# Reshaping a minibinder against ribosomal protein bL9

The target was bL9, a protein of the bacterial large ribosomal subunit, from Candidatus Magasanikbacteria; the chain shown may be only part of it.

Target: MKVILLQKIPGVGDIDQVKDVADGYARNFLFPRHLAVQATQASLADLTAHKKKQTKDAERELQTAQNLAERLDGLVLELKEKASEKGQLYAAVSATKIISELKRLGYTILREQIKVPPIKEAGEYVVKIKLSHGLEATVTVIVST

Starting binder, 78 residues: GKEELVKEFEKLMKRMPDRLLKLAAKFLKRKAKKIAGMSGKKRKRHLKVLARQLKRQAKKFGENMLPVPPVILKVAAQ

The site followed a long target helix and spread onto neighboring loops and strands. Binder helix 1 lay near target L44 through K52, helix 2 covered target A58 through D73, and helix 3 faced target V126 and H133 through E136. All structures and binding effects here were computed, and none was measured.

## 1. M16→Q

Binder M16, in the loop after helix 1, rested on target T55. Carrying M16→Q, the binder was predicted to be essentially unchanged in binding, and the starting design remained the current lead. Glutamine still met T55, though binder M13 lost touch with target D16. A polar side chain of similar length apparently served as well.

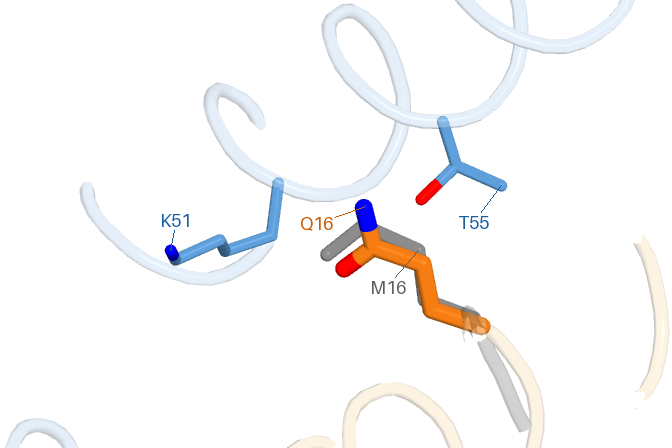
M16→Q beside target K51 and T55, with the old side chain gray, the new one orange and target residues blue. Dashes in these pictures mark polar contacts in a single prediction; the description keeps to bonds found in a majority of the models.

## 2. F9→N and L23→V

Binder F9, on helix 1, lay against target D16, L44, L47 and T48. Binder L23, on helix 2, touched target E59, L62 and Q63 and hydrogen-bonded to Q66 through backbone. The doubly swapped form was predicted to grip the target about as tightly as the current lead and was not kept. It could not be docked with confidence, so why two smaller side chains cost so little remained unclear.

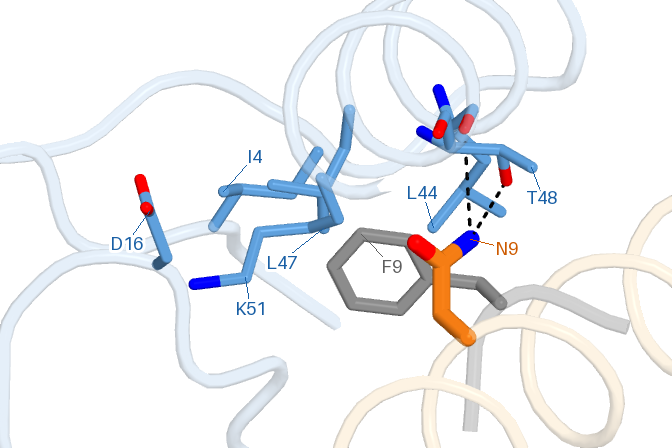
F9→N with target D16, L44, L47 and T48.

## 3. V6→L, M16→E and A24→G

Binder V6, on helix 1, contacted target V18 and L44, M16 met target T55, and A24, on helix 2, grazed target L62 and Q66. With these swaps, the binder was expected to bind less strongly, and the current lead stood. The mutant's placement was uncertain. Glycine may have loosened helix 2, but the swaps could not be separated.

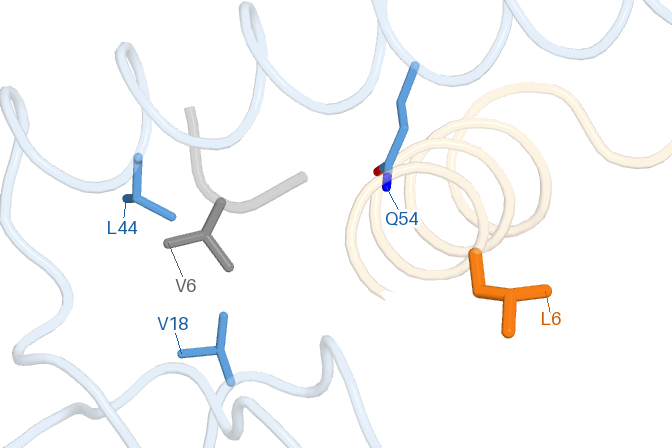
V6→L overlaid on the earlier design's pose, with target V18 and L44.

## 4. L23→K and Q53→I

Binder L23 sat against target E59, L62 and Q63. Binder Q53, on helix 3, lay on target L135 and E136 and hydrogen-bonded to the E136 backbone. The swaps left a weaker predicted binder, which was set aside. No reliable pose emerged. A charge near target L62 or a β-branched residue in helix 3 might each have fitted poorly.

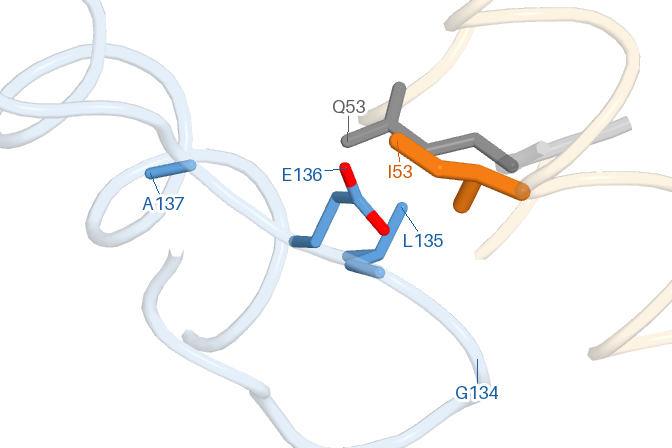
Q53→I overlaid on the earlier design's pose, with target G134, L135 and E136.

## 5. K42→R and Q53→M

On helix 3, binder K42 had no lasting target contact, while Q53 had its packing on target L135 and E136 and its bond to the backbone. In predicted binding, the pair made the binder superior to the current lead, which it replaced. R42 made no steady contact either. M53 kept the packing without the hydrogen bond. A flexible, nonpolar chain plausibly suited L135, though R42 may have contributed indirectly.

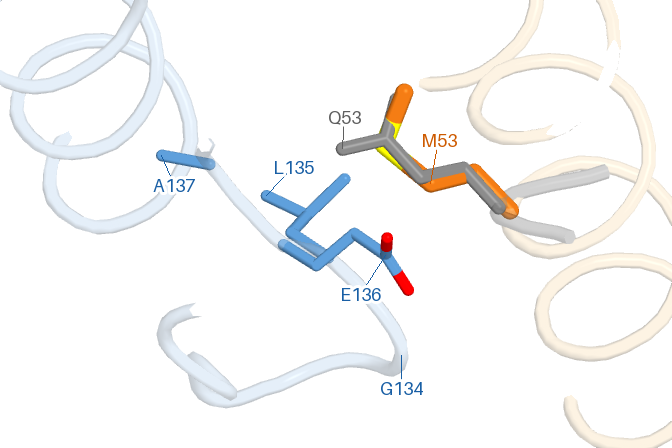
Q53→M with target G134, L135, E136 and A137.

## 6. A24→D

Binder A24 only brushed target L62 and Q66. Carrying A24→D, the binder was predicted to be severely impaired in binding, and the swap was dropped. The model gave no dependable arrangement, but I suspect that a carboxylate crowded beside the nonpolar L62 could not stay properly solvated.

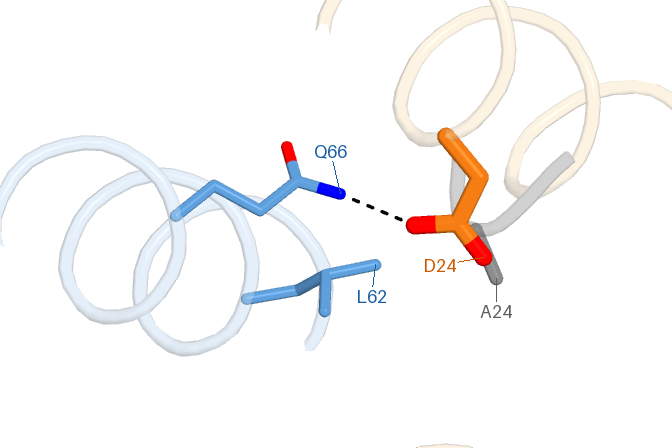
A24→D with target L62 and Q66.

## 7. K2→S and R52→F

Binder K2, on helix 1, skimmed target Q41 and L44. Binder R52, on helix 3, formed a salt bridge with target E136, close to the like charge of target K128. The swapped form was predicted to grip less tightly than the current lead and was discarded. S2 just reached L44, and F52 lay on E136 with no charge to offer. The missing bridge was the likelier cause, though it was not tested alone.

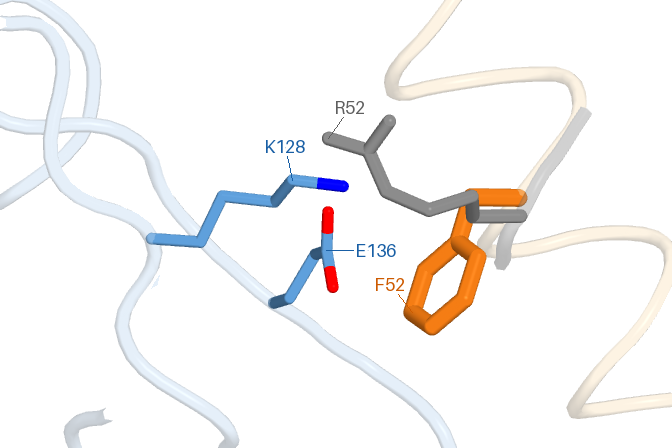
R52→F with target K128 and E136.

## 8. L12→D, M13→V and R19→Y

On helix 1, binder L12 touched target K51 and K52, and M13 touched target D16 and K51. Binder R19, on helix 2, packed and paired charges with target E59. With all three swaps, the binder was expected to bind far less strongly, so the current lead stayed. Its pose was unresolved. Tyrosine could not have kept the salt bridge, but altered packing on helix 1 may have mattered too.

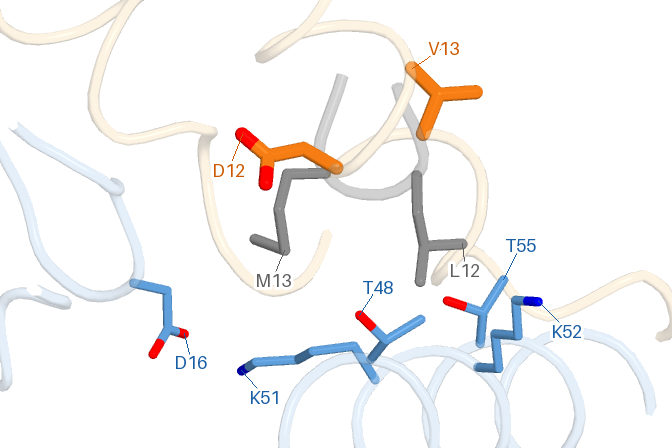
L12→D and M13→V overlaid on the earlier design's pose, with target D16, T48, K51 and K52.

## 9. M16→L and F27→Y

Binder M16 leaned on target T55, and F27, on helix 2, covered target Q66, E70 and L135. These swaps left an about equally good binder in the prediction and were not adopted. L16 retained T55, while Y27 held Q66 and L135 but lost E70. Both conservative changes seemed tolerable, with no evident return on the added hydroxyl.

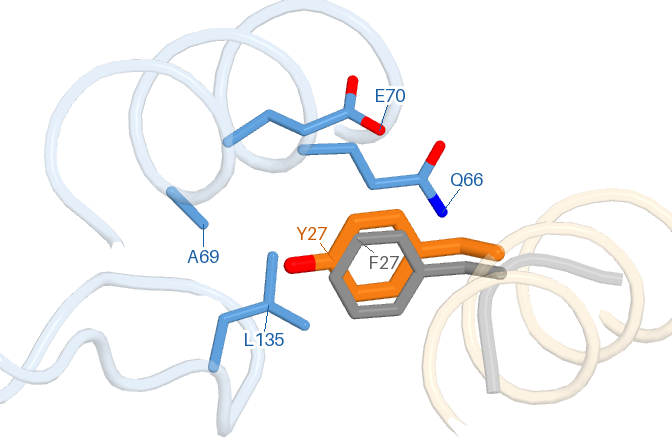
F27→Y with target Q66, A69, E70 and L135.

## 10. R52→K

Binder R52 bridged to target E136 beside target K128. In predicted binding, R52→K made the binder inferior to the current lead, so arginine stayed. The mutant could not be placed reliably. Since the charge was preserved, I infer that arginine's reach or its broad, hydrogen-bonding guanidinium group mattered.

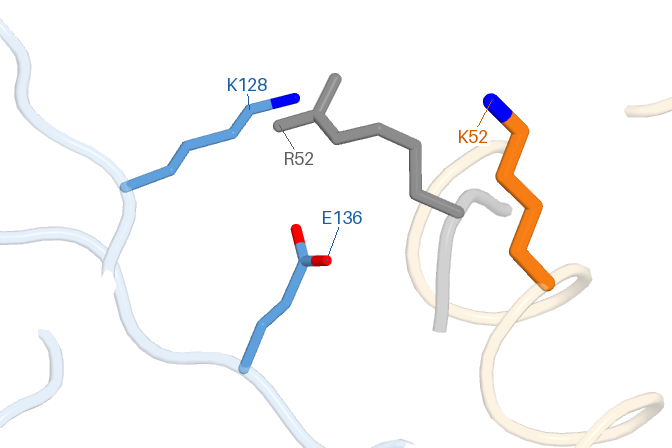
R52→K with target K128 and E136.

## 11. L23→M

In the current lead, binder L23 touched target E59 and L62 and made the backbone hydrogen bond to Q66. Carrying L23→M, the binder was predicted to be improved in binding, and it became the current lead. M23 kept those contacts and added target Q63; binder F9 also picked up target L44, and M16 target K51. A longer, unbranched, uncharged chain probably followed the target helix more closely.

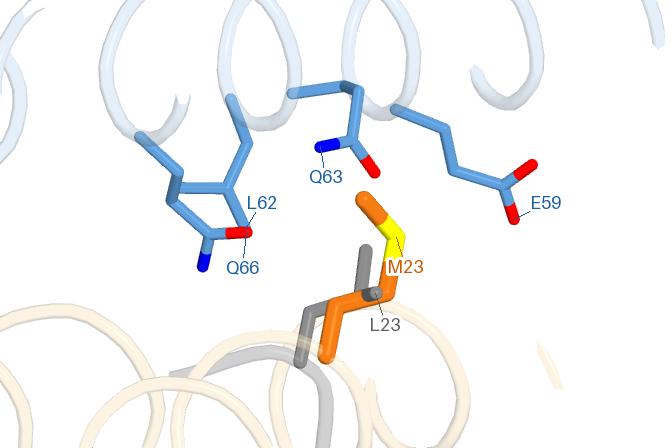
L23→M with target E59, L62, Q63 and Q66.

## 12. F27→Y and R52→Y

Binder F27 spanned target Q66, E70 and L135, and R52 paired with target E136. The form with both tyrosines was predicted to grip less tightly and was passed over. Y27 again lost E70, and Y52 lay on E136 without a salt bridge. F27→Y had appeared tolerable in mutant 9, so suspicion fell mainly on position 52.

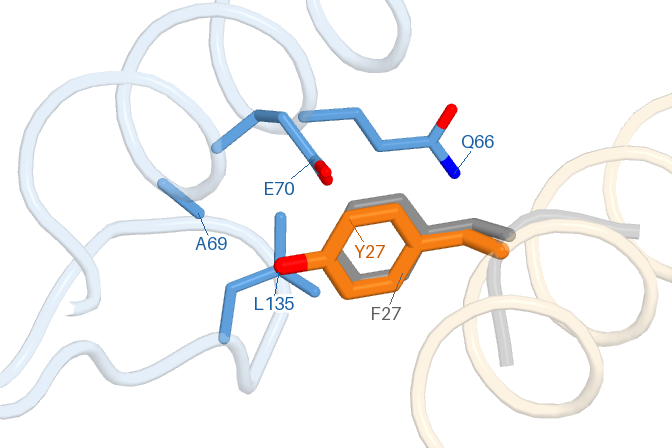
F27→Y with target Q66, A69, E70 and L135.

## 13. R56→V and F61→I

On helix 3, binder R56 packed on target G134 and bridged to E136 near K128, while F61 touched target L62. So swapped, the binder was expected to bind less strongly, and the current lead was retained. V56 met target H133 and G134, and I61 had no steady partner. The binder shifted, with helix 1 trading contacts at target D16 and T48 for ones at T40 and K52. The smaller side chains may have let it slide.

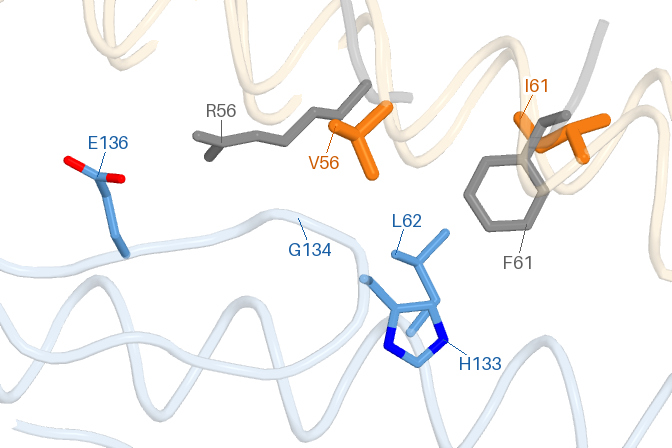
R56→V and F61→I with target L62, H133, G134 and E136.

## 14. R19→E and R52→K

Binder R19 lay against target E59, and R52 held its bridge to target E136. The two swaps left a much weaker predicted binder, which was rejected. No trustworthy pose was found. R52→K alone had cost less on an earlier lead, suggesting an added penalty from placing a glutamate opposite E59.

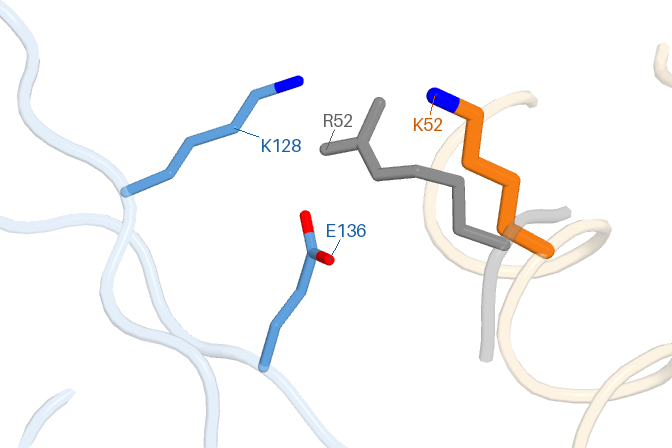
R52→K with target K128 and E136.

## 15. R56→Y

Binder R56 contacted target G134 and formed a salt bridge with E136. In predicted binding, R56→Y put the binder on par with the current lead, and arginine was kept. Y56 packed on target H133 and G134 with no bridge, while binder F9 and M16 let go of target L44 and K51, respectively. Ring packing, or relief of repulsion from target K128, may have offset the lost ion pair.

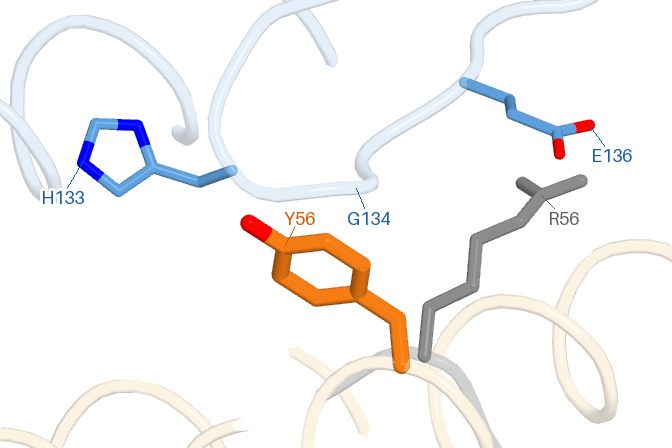
R56→Y with target H133, G134 and E136.

## 16. A24→T and V49→S

Binder A24 lightly touched target L62 and Q66, and V49, on helix 3, rested on target E136. Carrying both swaps, the binder was predicted to be improved in binding and took over as the current lead. T24 still only grazed its neighbors, but S49 hydrogen-bonded to E136. Binder F27 gained target A69, while contacts with target L44, T48 and K51 lapsed. A hydroxyl likely suited the carboxylate better than valine had, though neither swap was isolated.

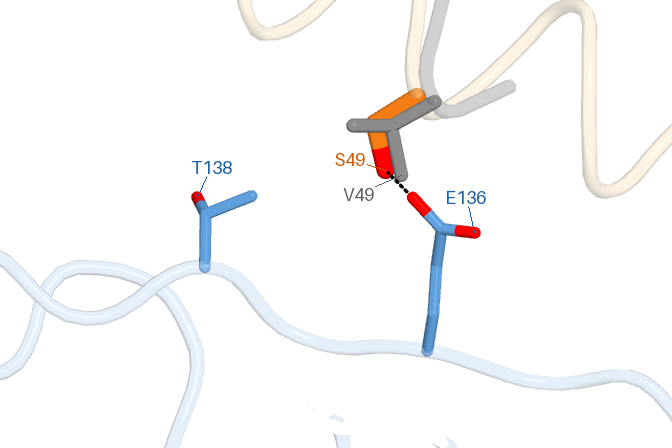
V49→S with target E136 and T138.

## 17. K31→R, L47→I and P69→I

Binder K31, on helix 2, formed a salt bridge with target D73. Binder L47 on helix 3 and P69 on helix 4 had no persistent target contacts. The triply swapped form was predicted to grip more tightly and became the current lead. R31 kept the bridge, packed on D73 and hydrogen-bonded to the target E136 backbone, and binder K34 also paired with D73. Arginine's ability to engage both partners offered an explanation, but the isoleucines, still without steady contacts, could have helped through the fold.

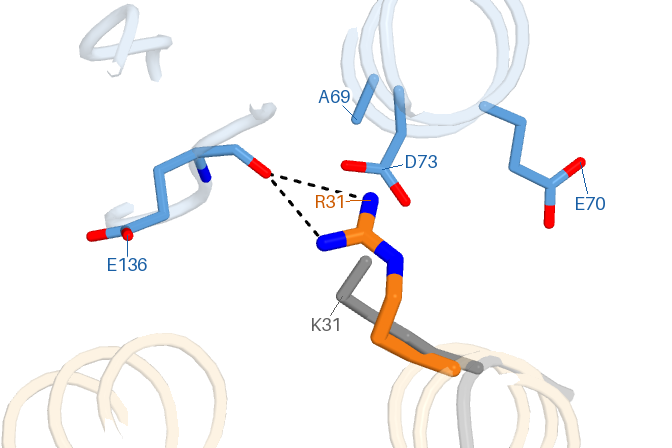
K31→R with target A69, E70, D73 and E136.

## The final design and what the target wanted

Mutant 17 was the best overall, with a confidently modelled interface and far better predicted binding than the start. It carried L23→M, A24→T, K31→R, K42→R, L47→I, V49→S, Q53→M and P69→I.

Final binder: GKEELVKEFEKLMKRMPDRLLKMTAKFLKRRAKKIAGMSGKRRKRHIKSLARMLKRQAKKFGENMLPVIPVILKVAAQ

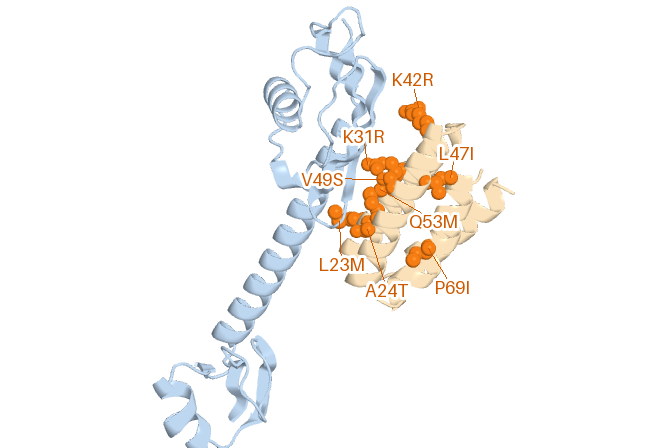
The whole final complex, with the target pale blue, the binder pale orange and side chains that differ from the start as orange spheres.

Helices 2 and 3 carried the final interface, and helix 1 no longer figured in it. The predictions favored nonpolar side chains at its center: binder L20 and M23 around target L62, and F27 and M53 against target L135.

Around these they favored partners for the target's acids: binder R19 for E59, R30 for E70, R31 and K34 for D73, and R52 and the small hydroxyl of S49 for E136. Binder R56 and Q57 bonded to the backbone of target G134 and H133, although tyrosine served about as well at 56. Positions 20, 30, 34 and 57 were never varied, so their roles rested on contacts alone.

The clearest things to avoid were aspartate at binder position 24, where small neutral residues such as alanine or threonine fitted, and loss of arginine at 52, even to lysine. Combined swaps also argued, less firmly, against replacing R19 or putting a charge at 23.